The target is a YlxR domain-containing protein from Cyanophyceae.

Target sequence: MALKLHRRCVSCQSVALRDSFWRIVRVPIAQDHQILGDRDSKQFQIQLDDGIGRSAYLCKNLDCLQIAQKKNRLGRSLRTHIPPEIFDILKARL

Starting nanobody binder, numbered sequentially rather than by an antibody scheme: QVQLVESGGGLVQPGGSLRLSCAASGFTFSTALMTWVRQAPGKGPEWIADIYRNVVVYRDDSTKGRFTISRDNAKNTLYLQMTSLKPEDTALYYCTAKLFDPPTKDITGEYRGPGTQVTVSS

Folding the sequences together gives this model.
Amino acid sequence: MALKLHRRCVSCQSVALRDSFWRIVRVPIAQDHQILGDRDSKQFQIQLDDGIGRSAYLCKNLDCLQIAQKKNRLGRSLRTHIPPEIFDILKARL
Amino acid sequence: QVQLVESGGGLVQPGGSLRLSCAASGFTFSTALMTWVRQAPGKGPEWIADIYRNVVVYRDDSTKGRFTISRDNAKNTLYLQMTSLKPEDTALYYCTAKLFDPPTKDITGEYRGPGTQVTVSS
């Protein structure tokens, strides 16, 4: 009950209020109607801190960032490919 | 010497559109992390979007798909296309560049432009 605003870091498993983490969000990309109706062709993009979709949470520090990259923690949690550039972008925000 | 110079701001009515430009010089533009940031009076800076190599990241909820970041490497220019503008979009908009050391991916330089004012008002 008191933990509904808490989340867990995908790297170190620490639990804290969700606003203390980066929130990495998998968001569907808009698709034309022909693709959407005939096959499972969904594409995803990655958004930071805001957005609607499956989310993963990561501590804002280098150690957790490196673990996430080395062990594919974001890709596994979000069930999607994570472009390597995402980690460079997050590192630049430290 | 690194320079970033924004342009394209101004006064616009709600629902209007603007395209901001950020002209860059003095560094290798195509390999820099380029970012649009805005700052409204009395508020902290708010990043809008990053572009790095072929990857774009948006802060989608604040702009709800109304803003598009892009760049033209041949012209060393970063763009922000803004549509469906709202009064809450009123802010100073500026670009930043972050340069990386290729082996370590450490930041070796950070730069920002003076910004261009966007005012959305009736």

All structures and binding outcomes here come from computation, and none has been measured.

## Round 1: V55L

What does V55L, in the binder's CDR2, do? It is predicted to impair binding. Valine rests against target E85, whereas the leucine variant cannot be placed reliably, so the longer side chain may fit poorly in this setting. The start remains the running best.

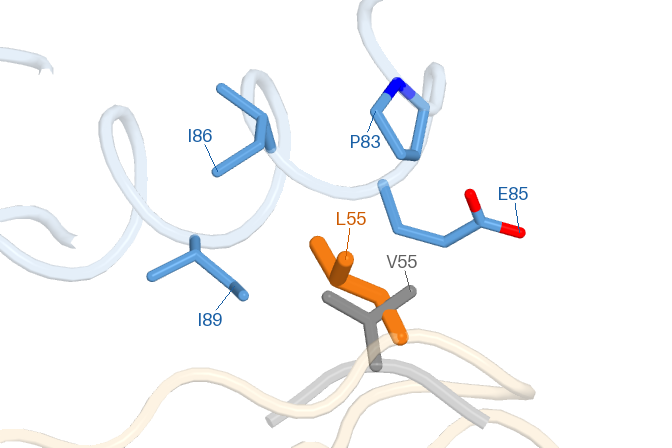
V55L, with the old side chain gray, the new one orange and target P83, E85, I86 and I89 blue. Dashes in these pictures mark polar contacts in a single prediction; the text goes by what most predictions agree on, which may be fewer bonds.

## Round 2: R59H

How does R59H, also in CDR2, fare? Predicted affinity decreases sharply. Arginine forms a salt bridge with target D49, which the shorter, mostly neutral histidine probably cannot replace. No dependable binding arrangement emerges, and R59 stays.

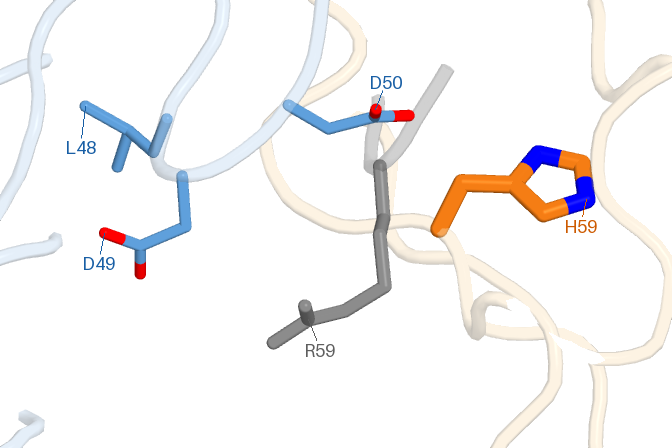
R59H beside target L48, D49 and D50.

## Round 3: V57L/I107L

What comes of V57L/I107L? Predicted affinity is about unchanged, and neither mutation is kept. In CDR2, L57 extends valine's contact with target L48 to I46, Q47 and I89. In CDR3, L107 loses isoleucine's contact with target A92. A gain may offset a loss, or both may matter little.

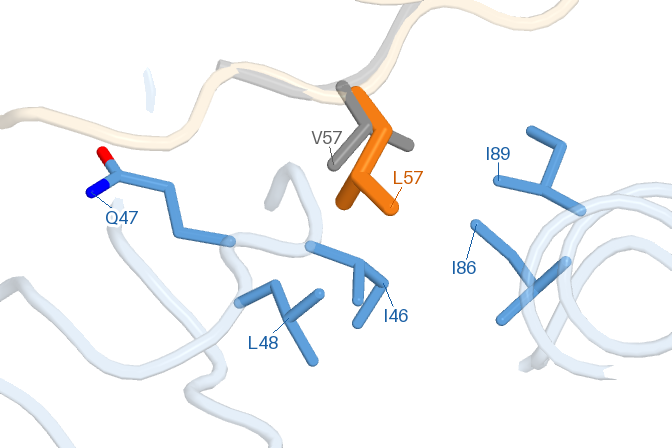
V57L among target I46, Q47, L48, I86 and I89.

## Round 4: F100L

Where does the CDR3 mutation F100L rank? Far higher, and it becomes the running best. Phenylalanine lies against target D88 and A92, while leucine has no lasting contact. Binder K98 also loses target A92, and binder K105 its salt bridge to target D88. However, binder V55 gains target P83 and I86, and binder V57 gains target I89. Removing the bulky ring may let CDR2 settle onto these nonpolar residues.

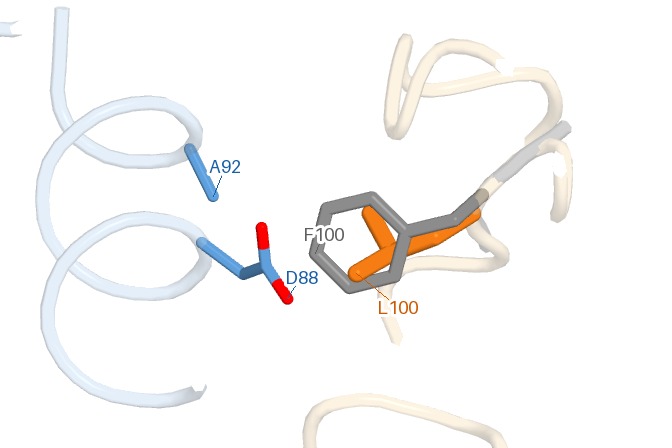
F100L with target D88 and A92.

## Round 5: V55L

With L100 in place, what does V55L do? It is predicted to impair binding severely and is dropped. Valine now touches target P83, E85 and I86, and leucine may crowd that fit, though its placement is too uncertain to tell.

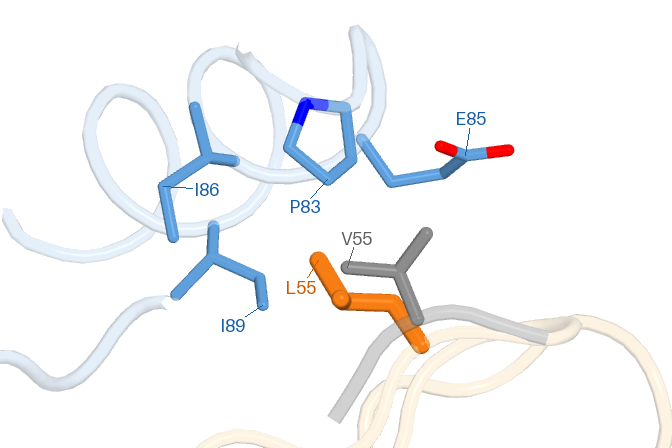
V55L near target P83, E85, I86 and I89.

## Round 6: T35S/R53Y

How does T35S/R53Y compare with the running best? It ranks far lower and is discarded. In CDR1, T35 only grazes target R93, while R53 in CDR2 lies against target E85. Losing a positive charge beside that acid is a plausible cost, but the variant has no reliable structure and neither mutation is isolated.

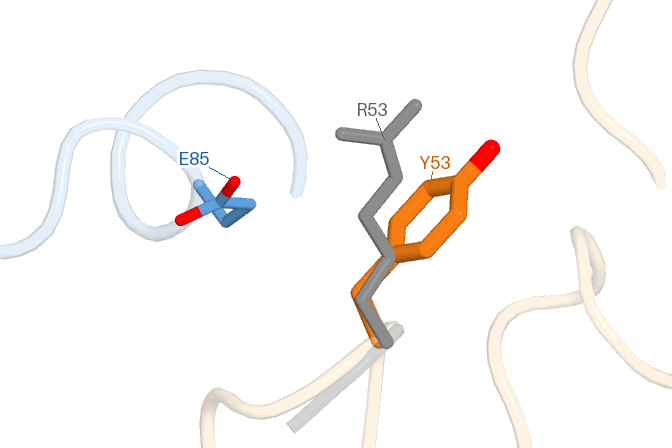
R53Y next to target E85.

## Round 7: R59H

What happens when R59H joins F100L? Predicted affinity decreases steeply, so arginine stays. Here R59 only brushes target L48, D49 and D50, and the histidine variant has no convincing placement. Such faint contacts explain little, although attraction to the two aspartates could act at a distance.

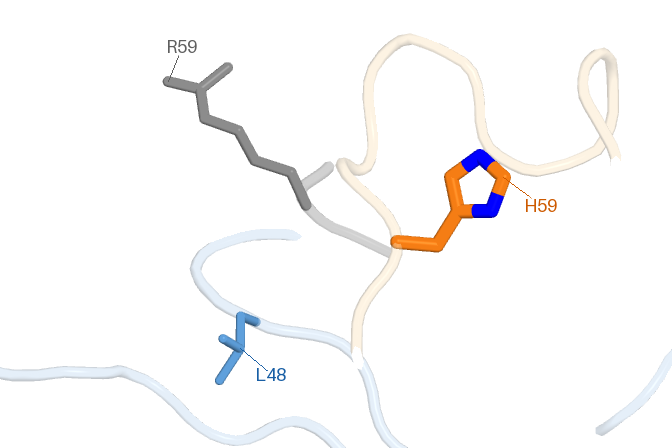
R59H laid onto the earlier design's pose, with target L48.

## Round 8: I107V

What follows from trimming a carbon with I107V? The mutation is predicted to improve binding and enters the running best. Valine keeps the contact with target A92, and binder K98 gains a hydrogen bond to that residue's backbone, although binder W47 loses target L48 and R93. The smaller side chain may let CDR3 sit more snugly against the helix.

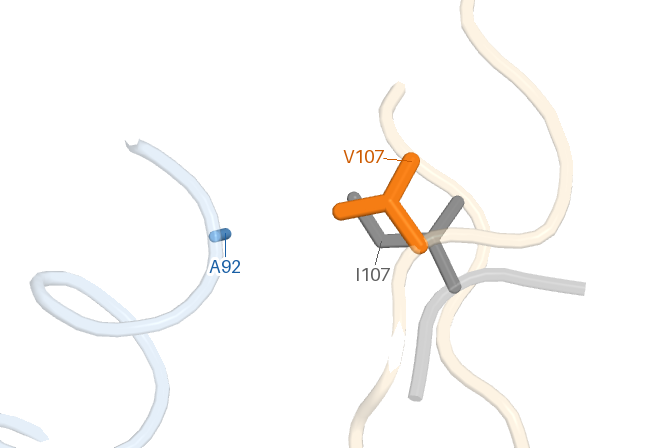
I107V beside target A92.

## Round 9: R53G

What if R53G removes a side chain altogether? The variant ranks far lower, and R53 is retained. Glycine gives up the contact with target E85. The lost positive charge, also absent in round 6, and a floppier CDR2 are both plausible causes.

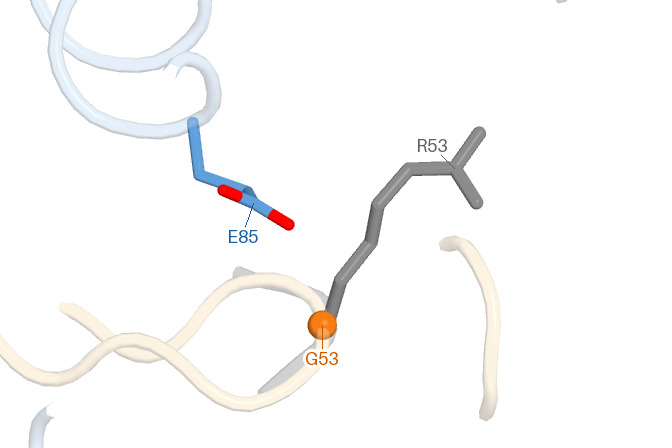
R53G with target E85.

## Round 10: T28S/Y58R

How does T28S/Y58R affect predicted affinity? It decreases, and the pair is set aside. Binder position 28, in CDR1, has no stable contact either way. In CDR2, R58 keeps tyrosine's contact with target Q47 and its backbone hydrogen bond to target L48, adding a hydrogen bond to Q47. Yet the binder shifts and its R59 loses the salt bridge to target D49, which may outweigh the addition.

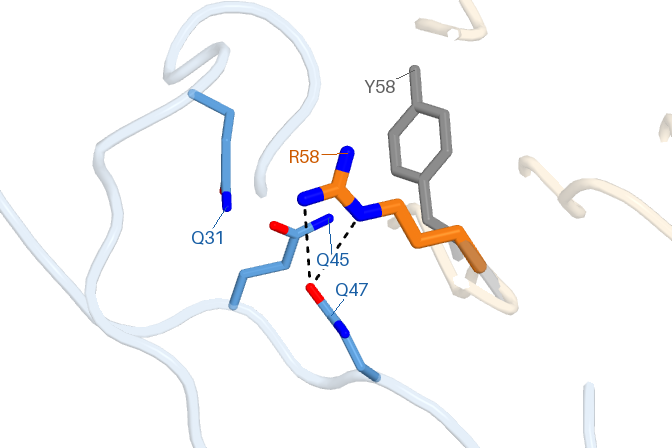
Y58R with target Q31, Q45 and Q47.

## Round 11: V56P

What does V56P do in CDR2? It is predicted to impair binding, so valine stays. Both residues merely skim target I46, and proline also skims I86, but neighbouring binder residues V57 and Y58 lose contact with target Q47. Proline's constrained backbone may distort the segment that runs along this target strand.

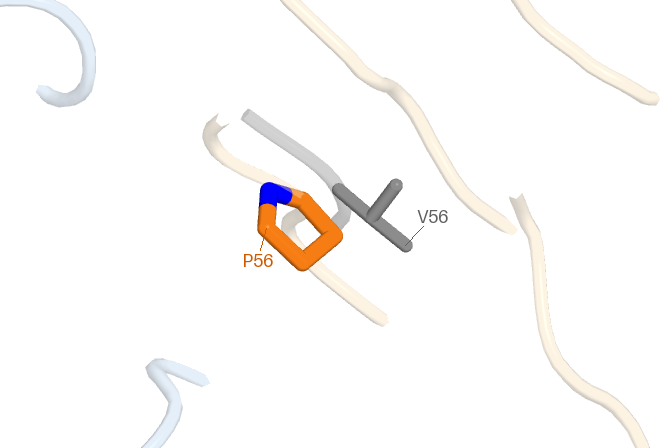
V56P, with no target residue close enough to be drawn.

## Round 12: L33N

Where does L33N, in CDR1, rank? Far lower, and it is not kept. Leucine makes a hydrophobic contact with target I89, for which a polar amide is probably a poor substitute. The variant has no trustworthy bound structure.

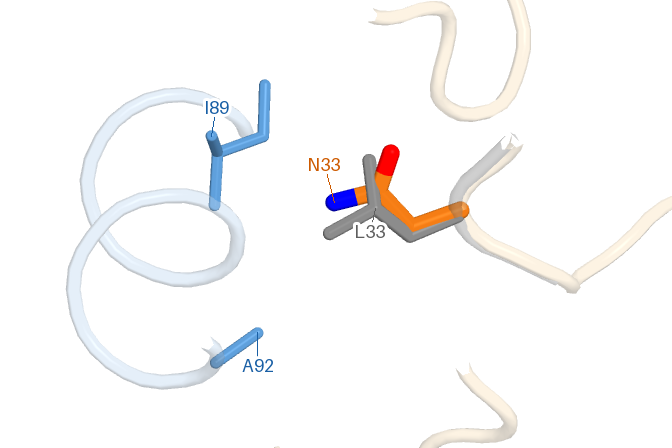
L33N laid onto the earlier design's pose, with target I89 and A92.

## Round 13: V55S

What is the effect of V55S? Predicted affinity decreases, leaving the running best unchanged. Serine touches target E85 as valine does, but its small polar side chain probably suits the nearby nonpolar target residues P83 and I86 less well.

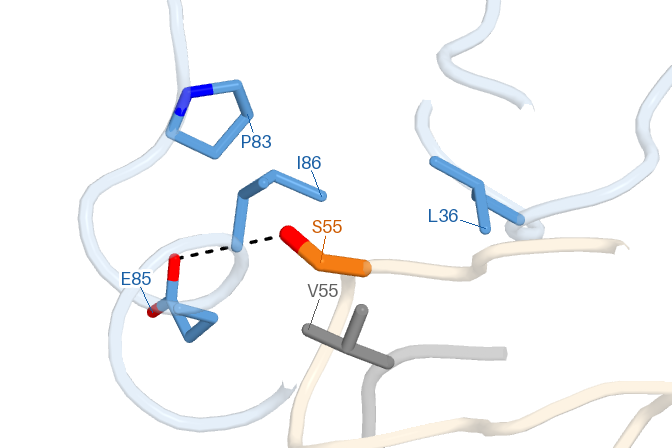
V55S among target L36, P83, E85 and I86.

## Round 14: Y52F

What happens when Y52F removes a hydroxyl from CDR2? The variant ranks lower and is dropped. Both rings lie across target E85, D88 and I89. The hydroxyl may offer a useful polar partner to the acids, although it shows no hydrogen bond to them in the running best.

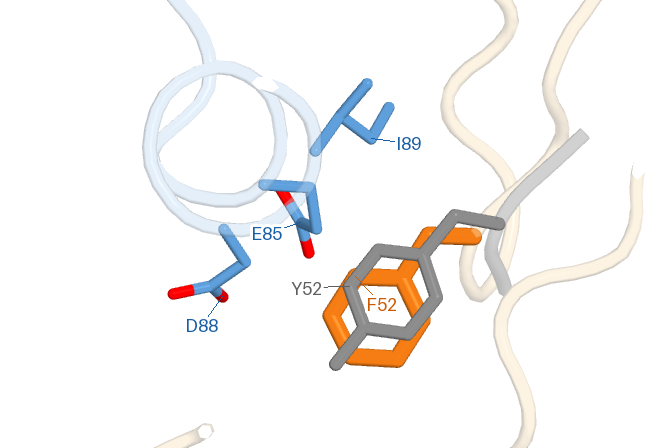
Y52F against target E85, D88 and I89.

## Round 15: Y52M

How does Y52M fare? It is predicted to impair binding greatly, so tyrosine stays. Methionine reaches the same three target residues, but binder R59 loses its salt bridge to target D49. A flexible chain may brace the binder against the helix less effectively than a flat ring.

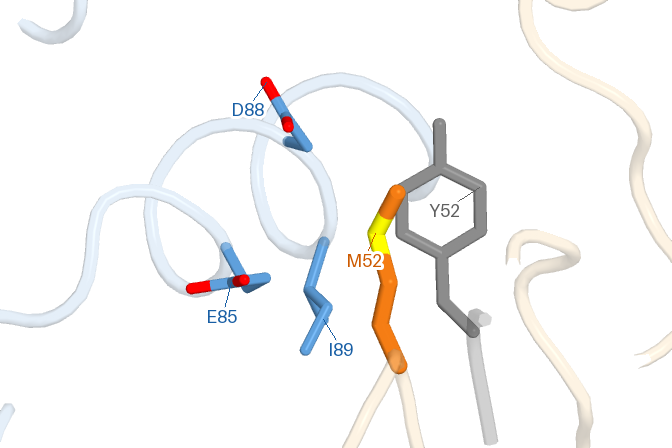
Y52M against target E85, D88 and I89.

## Round 16: Y58R

What does Y58R do alone? Predicted affinity decreases sharply, and Y58 stays. Arginine again keeps the backbone bond to target L48 and adds a hydrogen bond to target Q47, while binder V57 loses its contact with that glutamine. Tyrosine's ring probably supports this strand pairing better. The contacts do not explain the milder loss with T28S.

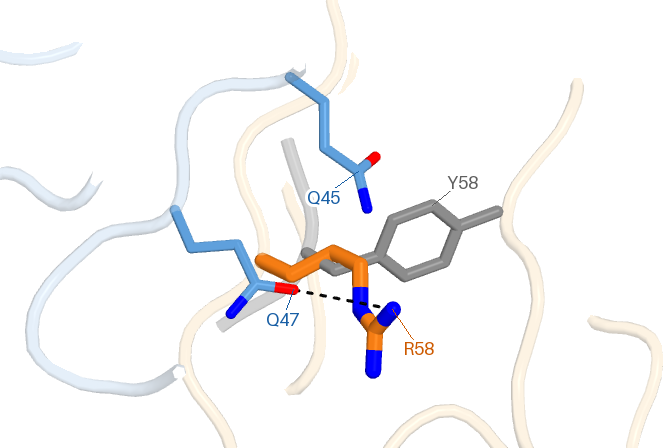
Y58R beside target Q45 and Q47.

## Round 17: R59H

Where does R59H rank with both L100 and V107 present? Far lower, and it is discarded. Arginine bridges to target D49 despite the nearby positive charge of target R93, while the histidine variant cannot be positioned with confidence. Three backgrounds now suggest that arginine's charge or reach matters.

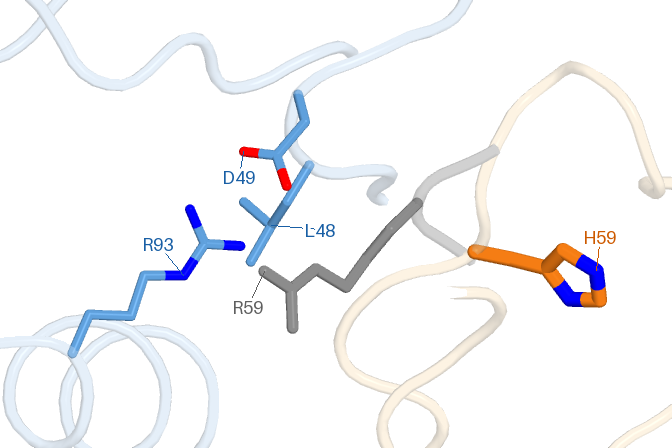
R59H laid onto the earlier design's pose, with target L48, D49 and R93.

## Round 18: V55L/P103V

What comes of V55L/P103V? Predicted affinity increases, and both mutations join the running best. Where valine meets only target E85, L55 also reaches target P83 and I86. Binder position 103, in CDR3, has no persistent contact before or after. Since V55L alone ranks lower in rounds 1 and 5, P103V or the intervening I107V may help accommodate leucine, but no variant separates these effects.

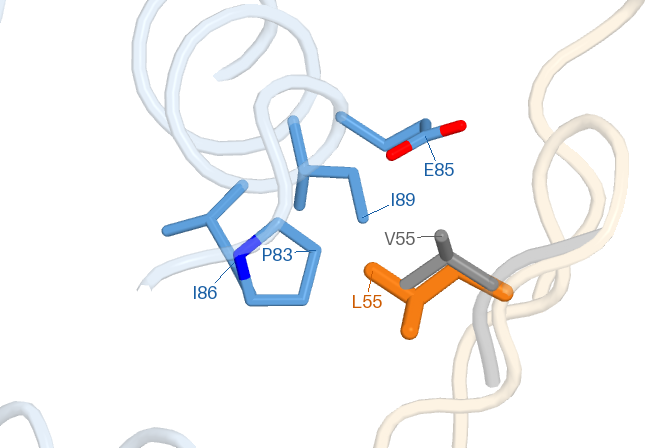
V55L with target P83, E85, I86 and I89.

## What the target wants

The overall best design carries V55L/F100L/P103V/I107V. It ranks far higher than the start, and its interface is predicted with confidence.

Final sequence: QVQLVESGGGLVQPGGSLRLSCAASGFTFSTALMTWVRQAPGKGPEWIADIYRNLVVYRDDSTKGRFTISRDNAKNTLYLQMTSLKPEDTALYYCTAKLLDPVTKDVTGEYRGPGTQVTVSS

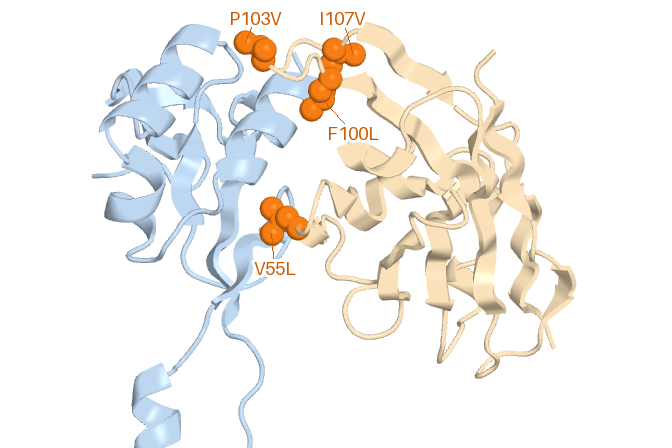
The whole final complex, with the target pale blue, the binder pale orange and side chains that differ from the start as orange spheres.

Along the target's helix, the predictions favor a hydrophobic binder L33 against target I89, a tyrosine at binder position 52 that spans target E85, D88 and I89 and here hydrogen-bonds to D88, and a positive binder R53 beside target E85. Along the target's strand and adjoining loop, they favor an aromatic binder Y58 against target Q47, with its backbone paired to target L48, and binder R59 bridging to target D49.

In CDR3 they favor modest bulk: leucine over phenylalanine at 100, and valine over isoleucine at 107, next to target A92. Binder position 55 does best with a nonpolar side chain whose preferred size depends on context, with leucine favored only alongside V103 and V107.

The changes to avoid in the binder, by these predictions, are polar residues at 33 or 55, loss of arginine at 53 or 59, replacement of tyrosine at 52 or 58, and proline at 56.